# Antibody design against a Pseudomonas DUF4224 domain-containing protein

Target sequence: MSSIEFLEHQEVCDLTGARTKAGQVAVLRQNGIRHTIKRNGWPCVTTMALIASNSQQPKEKATWQSNKVG

Starting Fv, with heavy (HC) and light (LC) chains each numbered sequentially: VH: EVQLVESGGGLVQPGGSLRLSCAASGFTVSSYEMHWVRQAPGKGLEWVGALDTDGSTAYNSNLKSRFTISRDTSKNTVYLQMNSLRAEDTAVYYCARVASSGYDPYILYWGQGTLVTVSS VL: DIQMTQSPSSLSASVGDRVTITCRASESVYNVLSWYQQKPGKAPKLLIYNADSLQSGVPSRFSGSGSGTDFTLTISSLQPEDFATYYCKQYFDDPQTFGQGTKVEIK

The two are predicted to dock like this:
């Protein structure tokens, strides 16, 4: 029984808008989407990462103001 | 030492076919993303395509139907099969390898290039 | 496909000049951009990767900046060996694409 489901390659392409390793990783990092990077360089995204993202749907053009000093 | 040596260039008539070879040494071709880049005389660089470690390929949109990238791991060689050649395919063809097998694959190593001339 | 447009197409400069070359992408490529130098009759040589990271062995007078759609290669003090053609390349998405090149000539 598998407890982890992964996005297929094309699904990661659709999620990121990029078909290169570098492009996919750049988008995932910029948007704070949890992922691991396989030995061959391709990012791996679980369905749980998307479920968490969907529960916190960011507004269009939203600007984050973080607590930068503490 | 990483080395890439292209061969197989030459004169070919329009409509013809040609297979270029890229003999690699200092690394295993199946372990790195490999690229072909071409340059017409007096013109800029044009990306032809790439072959990744899992065998997947991507191509320049204008060349996709006529060009195929492959490899033979037992000979440590990458190939560019070019079909239905046209005068505008006249160029120096470079074989290239990315810097690392990681997620950040930018081209670092280049061969010397091989000239393909398509002319009647 | 993502088009990369370099400016200028060519320039003349003297040794010691600061040279600035720009590259504009038709859509965001984030920082997934590299710069290459090519001298006549030779293969290209990598200068900058990830928009602003200097490749090992490349002189520190070369620098890159920018993200998204607008990128700049700067040579802080042009040397005789820097007269060449320079190309940007996006590797954010397939098909990967080069800019058309910028030829830097001696004045």
């Amino acid at each position: 029984m598998s407890s982890i489901e992964f996005l297929e390659h094309q699904e990661v392409c659709d999620l990121t808008g990029a078909r290169t390793k570098a492009g996919q990783v750049a988008v995932l990092r910029q948007n704070g989407i949890r992922h691991t990077i396989k030995r061959n360089g391709w990012p791996c995204v679980t369905t749980m990462a998307l479920i968490a993202s969907n529960s916190q749907q960011p507004k269009e053009k939203a600007t984050w103001q973080s607590n930068k000093v503490g | 030492e990483v080395q890439l040596v292209e061969s197989g260039g030459g004169l070919v008539q329009p409509g013809g076919s040609l297979r270029l070879s890229c003999a690699a040494s200092g690394f295993t071709v199946s372990s790195y993303e490999m690229h072909w880049v071409r340059q017409a005389p007096g013109k800029g660089l044009e990306w032809v395509g790439a072959l990744d470690t899992d065998g997947s390929t991507a191509y320049n949109s204008n060349l996709k139907s006529r060009f195929t990238i492959s490899r033979d791991t037992s000979k440590n060689t990458v190939y560019l099969q070019m079909n239905s050649l046209r005068a505008e395919d006249t160029a120096v063809y470079y074989c290239a390898r990315v810097a690392s097998s990681g997620y950040d694959p930018y081209i670092l190593y280049w061969g010397q290039g091989t000239l393909v001339t398509v002319s009647s | 496909d993502i088009q990369m447009t370099q400016s200028p197409s060519s320039l003349s400069a003297s040794v010691g000049d600061r040279v600035t070359i720009t590259c504009r992408a038709s859509e965001s490529v984030y920082n997934v951009l590299s710069w290459y130098q090519q001298k006549p009759g030779k293969a290209p040589k990598l200068l900058i990767y990830n928009a602003d990271s200097l490749q090992s062995g490349v002189p520190s007078r070369f620098s890159g900046s920018g993200s998204g759609t607008d990128f700049t290669l700067t040579i802080s003090s042009l040397q005789p060996e820097d007269f060449a053609t320079y190309y940007c390349k996006q590797y954010f998405d397939d098909p990967q694409t080069f800019g058309q090149g910028t030829k830097v000539e001696i004045k």

All structures and binding outcomes here are computed predictions, with no measurements behind them.

## 1. LC position 31

Aspartate in place of LC Asn31, in CDR-L1, is predicted to be tolerated, scoring level with the starting design. Either side chain only grazes target Ala26, so the added charge has little to act on. Elsewhere, HC Tyr103 loses its backbone hydrogen bond to target Ala22. The starting design remains the reference.

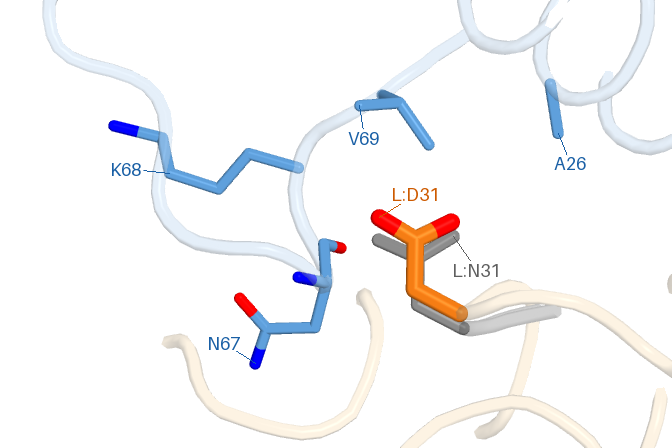
Aspartate (orange) in place of LC Asn31 (gray), with target Ala26, Asn67, Lys68 and Val69 in blue. Only one of the repeated predictions is pictured each time, with dashes for its possible hydrogen bonds; some don't hold up in repeat predictions, and the text doesn't count them.

## 2. LC positions 30 and 32

With aspartates in place of both LC Tyr30 and LC Val32, predicted binding is far weaker. In the reference, these CDR-L1 residues lie along a target helix, the tyrosine against Ala26, Val27 and Gln30 and the valine against Ala22. The candidate yields no reliable pose. Carboxylates probably suit this largely nonpolar surface poorly, though the two effects cannot be separated.

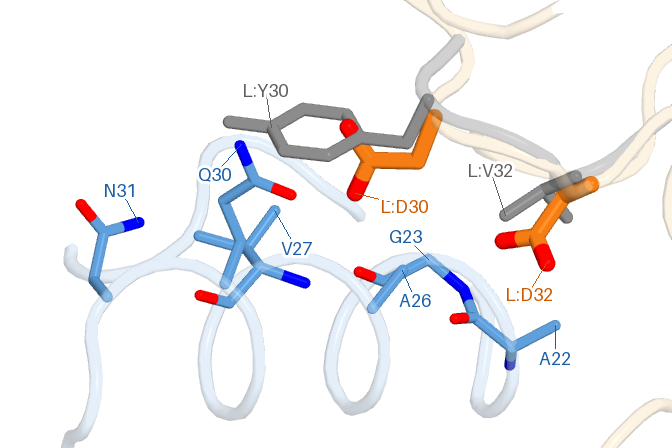
Aspartates in place of LC Tyr30 and Val32, overlaid on the reference pose near target Ala22, Ala26, Val27 and Gln30.

## 3. HC position 103 and LC position 93

Glycine in place of HC Tyr103, together with glutamate in place of LC Asp93, is predicted to be severely damaging. Tyr103, in CDR-H3, packs against target Val25, Arg29, Ile37 and Gly41 and hydrogen-bonds to Arg29 and the Ala22 backbone. Asp93, in CDR-L3, forms a salt bridge with target Arg19. Glycine removes the ring and glutamate shifts the charge outward; either could contribute, and the candidate cannot be placed with confidence.

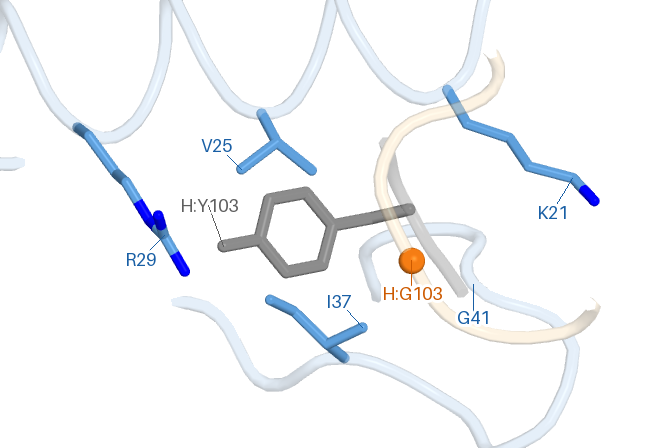
Glycine in place of HC Tyr103, overlaid on the reference pose near target Val25, Arg29, Ile37 and Gly41.

## 4. LC position 94

Proline in place of LC Asp94, in CDR-L3, is expected to reduce affinity. The backbone hydrogen bond to target Arg19 survives, and proline adds packing against that residue, so the contacts do not explain the decline. Possible causes are a constrained loop or the loss of negative charge near the arginine.

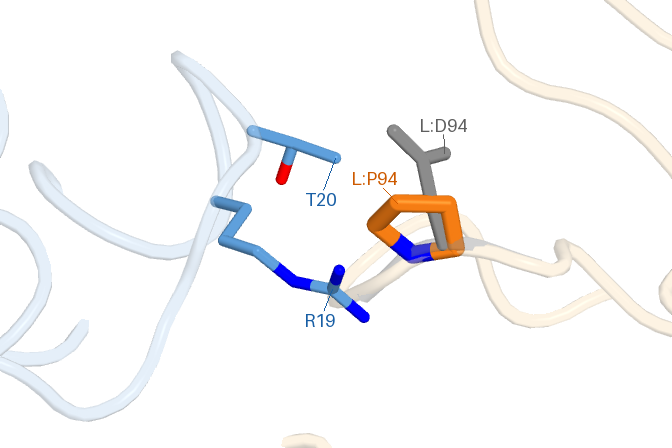
Proline in place of LC Asp94 beside target Arg19 and Thr20, with the reference overlaid on the candidate's pose.

## 5. LC position 92

Threonine in place of LC Phe92 is predicted to destabilize the complex greatly. This CDR-L3 ring covers target Ala18, Gly23 and Val27, where a loop meets a helix, while its backbone hydrogen-bonds to target Thr20. No dependable pose emerges with threonine, which is probably too short and polar to cover the same patch.

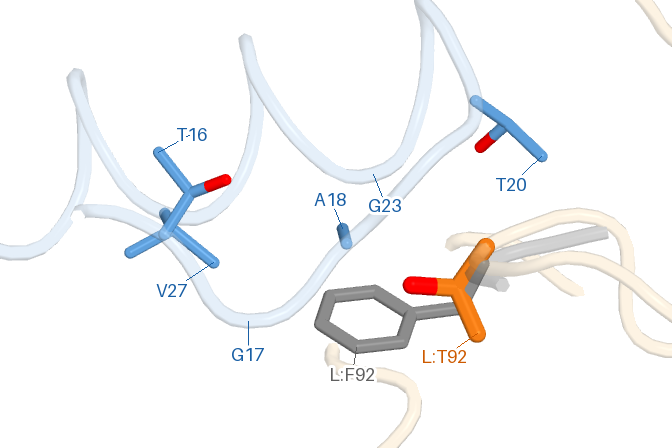
Threonine in place of LC Phe92, overlaid on the reference pose near target Ala18, Thr20, Gly23 and Val27.

## 6. HC position 101 and LC position 53

Glutamate in place of HC Ser101, combined with threonine in place of LC Ser53, is predicted to be advantageous. In CDR-H3, Ser101 skims target Lys21, Arg39, Asn40 and Gly41, and glutamate keeps this faint contact except with Lys21. Position 53, in CDR-L2, has no lasting target contact with either residue. Long-range attraction to the nearby basic residues may help, but the contacts show no clear cause, and neither change can be credited alone. This candidate becomes the reference.

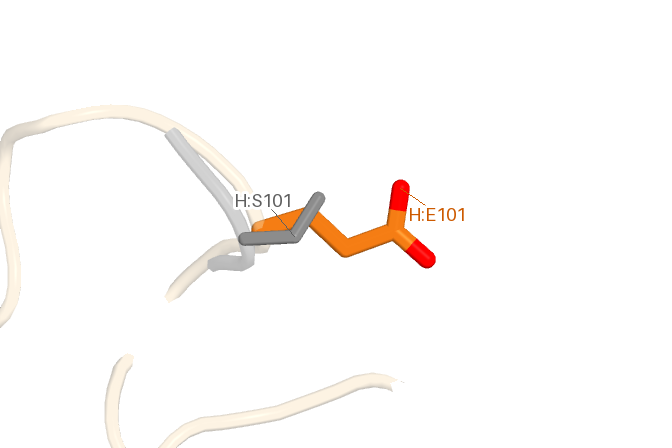
Glutamate in place of HC Ser101, with no target residue near enough to be drawn.

## 7. HC position 103 and LC position 92

A candidate with asparagine in place of HC Tyr103 and leucine in place of LC Phe92 scores below the reference. Asparagine retains only the packing against target Ile37. Leucine keeps Gly23 and the backbone bond to Thr20 but gives up Ala18 and Val27, and LC Tyr30 loses target Ala26. Both smaller side chains cover less of the target, which plausibly explains the result.

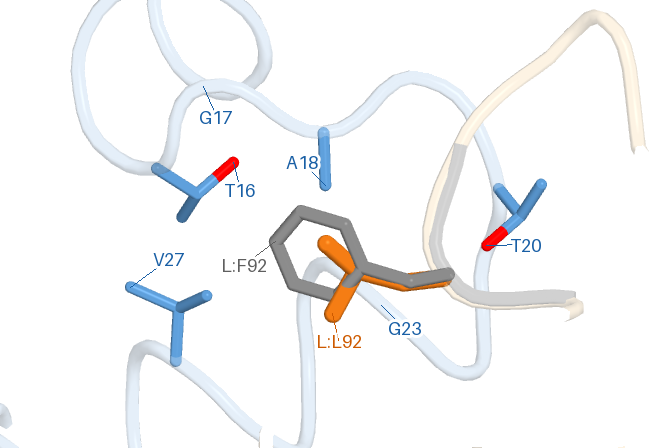
Leucine in place of LC Phe92, shown with target Ala18, Thr20, Gly23 and Val27.

## 8. LC position 92

With leucine in place of LC Phe92 as the only change, predicted binding is weaker. Leucine holds target Ala18, Gly23 and the backbone bond to Thr20, but misses Val27. HC Tyr103 also loses its packing against target Val25 and its hydrogen bonds to Ala22 and Arg29. Hydrophobicity alone seems insufficient here; the reach of a flat ring may help seat the whole binder.

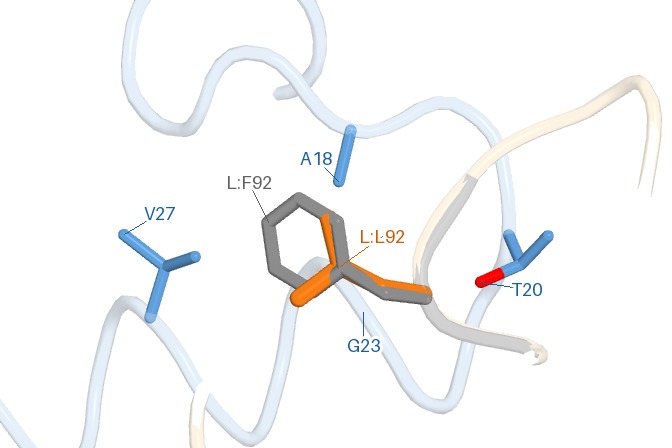
Leucine in place of LC Phe92 near target Ala18, Thr20, Gly23 and Val27, with the reference overlaid on the candidate's pose.

## 9. LC position 32

Tryptophan in place of LC Val32 is expected to reduce affinity sharply. Valine sits against the small target Ala22, and with tryptophan the binding geometry becomes uncertain. The indole may simply be too large for the space beside the helix.

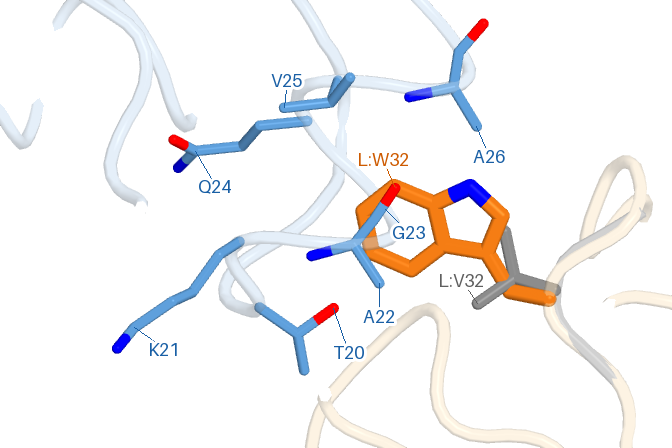
Tryptophan in place of LC Val32, overlaid on the reference pose near target Lys21, Ala22, Gly23 and Ala26.

## 10. LC position 31

Serine in place of LC Asn31 is expected to enhance affinity. Asparagine brushes target Ala26, whereas serine makes no persistent contact, so no new interaction accounts for the gain. Since the similarly sized aspartate is neutral, a shorter side chain may let CDR-L1 settle more comfortably. The change joins the reference.

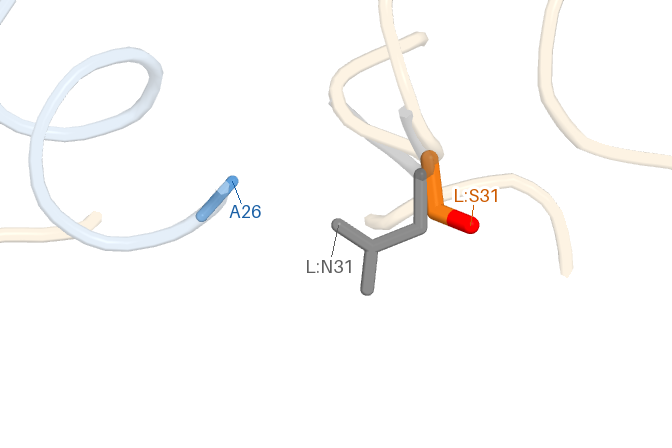
Serine in place of LC Asn31, shown with target Ala26.

## 11. HC position 103 and LC position 92

Leucine in place of HC Tyr103, paired with tyrosine in place of LC Phe92, scores far below the reference. Tyr92 preserves the phenylalanine's contacts and adds a hydrogen bond to the backbone of target Thr16. Leu103 keeps only target Ile37, losing the other packing and the hydrogen bonds to Ala22 and Arg29. These losses suggest position 103 as the cause, but neither change is tested alone.

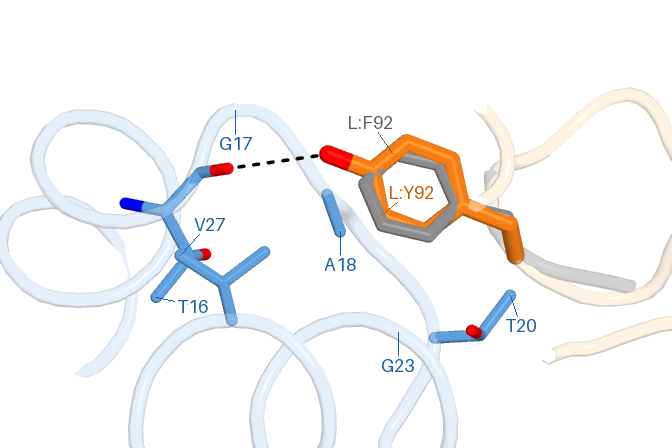
Tyrosine in place of LC Phe92, shown with target Thr16, Ala18, Gly23 and Val27.

## 12. HC position 105

Threonine in place of HC Pro105, in CDR-H3, is predicted to stabilize the complex. Proline packs against target Lys21, while threonine makes only glancing contact with Lys21 and Ala22. HC Tyr103 now packs against Lys21 instead. Releasing proline's backbone constraint may allow the tyrosine a closer fit. This candidate is the new reference.

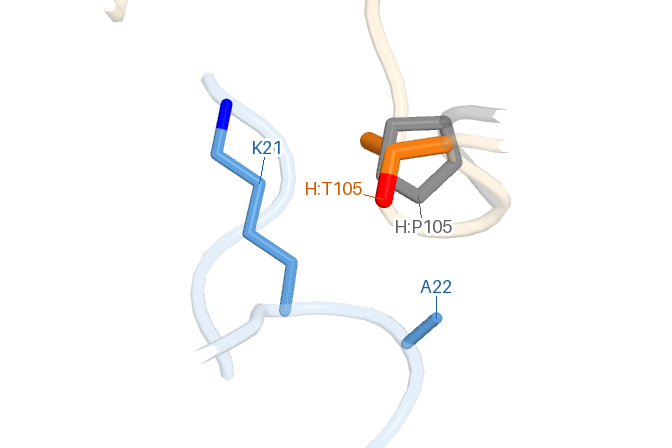
Threonine in place of HC Pro105, shown with target Lys21 and Ala22.

## 13. LC position 91

Histidine in place of LC Tyr91, in CDR-L3, is predicted to be damaging. The backbone hydrogen bond to target Thr20 remains, but packing against Ala22 disappears, and LC Gln96 loses its contact with Thr20. The smaller, more polar ring probably fills this space less well.

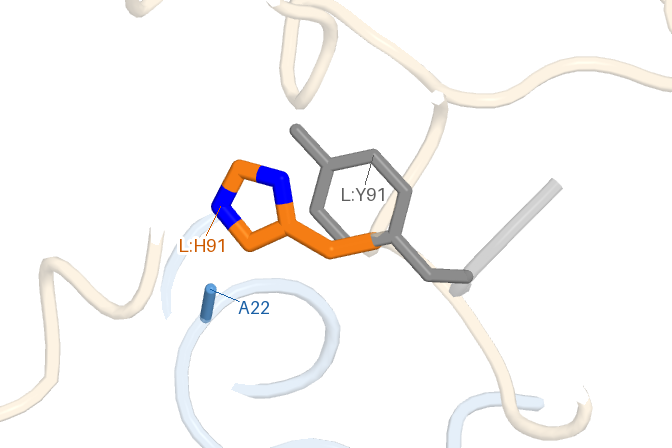
Histidine in place of LC Tyr91, shown with target Ala22.

## 14. LC position 93

With glycine in place of LC Asp93, predicted binding is much weaker. Aspartate engages target Arg19 through both a salt bridge and a hydrogen bond to its backbone. Glycine makes neither and only grazes Thr20. LC Gln96 also loses Thr20, although HC Thr105 gains packing against target Lys21. The carboxylate appears to anchor this target loop.

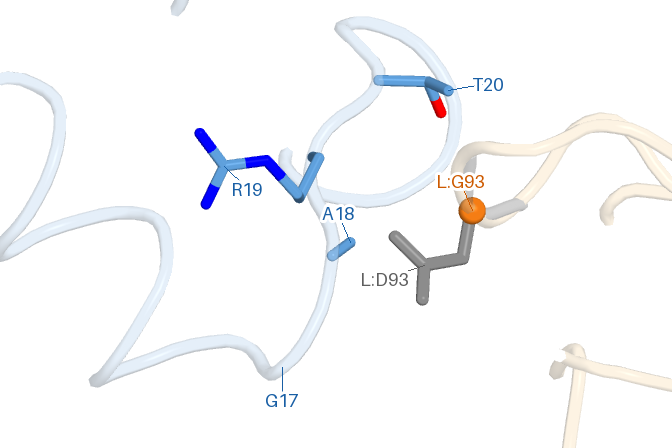
Glycine in place of LC Asp93, shown with target Gly17, Ala18, Arg19 and Thr20.

## 15. LC position 32

Glutamine in place of LC Val32 scores far below the reference. It still packs against target Ala22, so no lost contact explains the drop. Taken with the tryptophan and paired aspartate candidates, the result suggests a site suited to a side chain that is both compact and nonpolar.

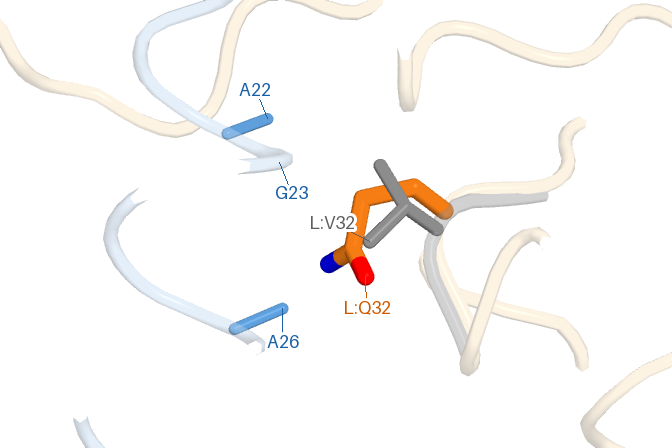
Glutamine in place of LC Val32, shown with target Ala22, Gly23 and Ala26.

## 16. LC position 93

Leucine in place of LC Asp93 is predicted to destabilize the complex markedly. It packs against target Ala18 but forfeits the salt bridge and hydrogen bond to Arg19. As with glycine, LC Gln96 loses target Thr20 and HC Thr105 gains Lys21. Restoring bulk without the carboxylate does not appear to compensate.

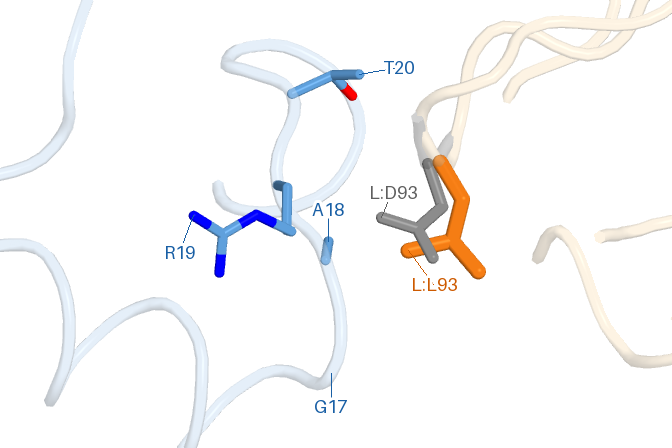
Leucine in place of LC Asp93, shown with target Gly17, Ala18, Arg19 and Thr20.

## The final design

Candidate 12 is the best overall, carrying HC Glu101, HC Thr105, LC Ser31 and LC Thr53. Its interface is modelled with confidence, and its predicted binding is far stronger than that of the starting design.

Final sequence: VH: EVQLVESGGGLVQPGGSLRLSCAASGFTVSSYEMHWVRQAPGKGLEWVGALDTDGSTAYNSNLKSRFTISRDTSKNTVYLQMNSLRAEDTAVYYCARVASEGYDTYILYWGQGTLVTVSS VL: DIQMTQSPSSLSASVGDRVTITCRASESVYSVLSWYQQKPGKAPKLLIYNADTLQSGVPSRFSGSGSGTDFTLTISSLQPEDFATYYCKQYFDDPQTFGQGTKVEIK

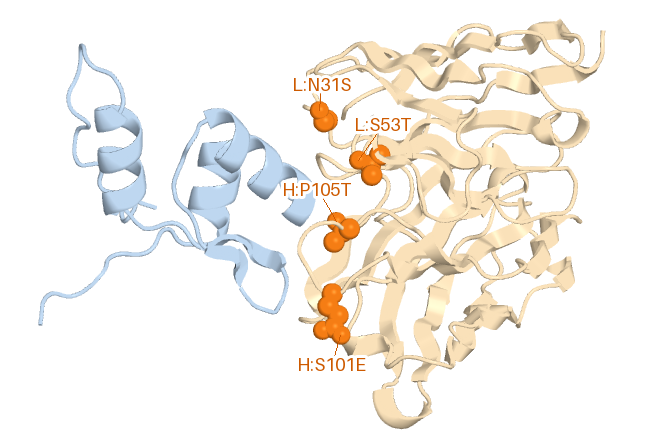
The final complex, with the target in pale blue, the binder in pale orange and side chains that differ from the start as orange spheres.

## What the target wants from a binder

The predictions favor aromatic side chains over the target's helix and its neighboring residues. LC Phe92 covers Gly17, Ala18, Gly23 and Val27, while LC Tyr91 and the compact LC Val32 meet Ala22. HC Tyr103 spans Lys21, Val25, Arg29, Ile37 and Gly41, and LC Tyr30 lies against Val27 and Gln30, although these two tyrosines are only ever replaced alongside another change.

The predictions also favor an aspartate at LC 93 for target Arg19, supported by backbone hydrogen bonds from LC 91, 92 and 94 to Arg19 and Thr20. HC Asp52, never varied, forms a salt bridge with target Lys21 and a hydrogen bond with Trp42.

The modelled gains come from the margins: serine at LC 31, threonine at HC 105, and HC Glu101 with LC Thr53. The changes to avoid, by these predictions, are smaller replacements for the contacting rings, bulky or polar residues at LC 32, loss of the carboxylate at LC 93, and proline at LC 94.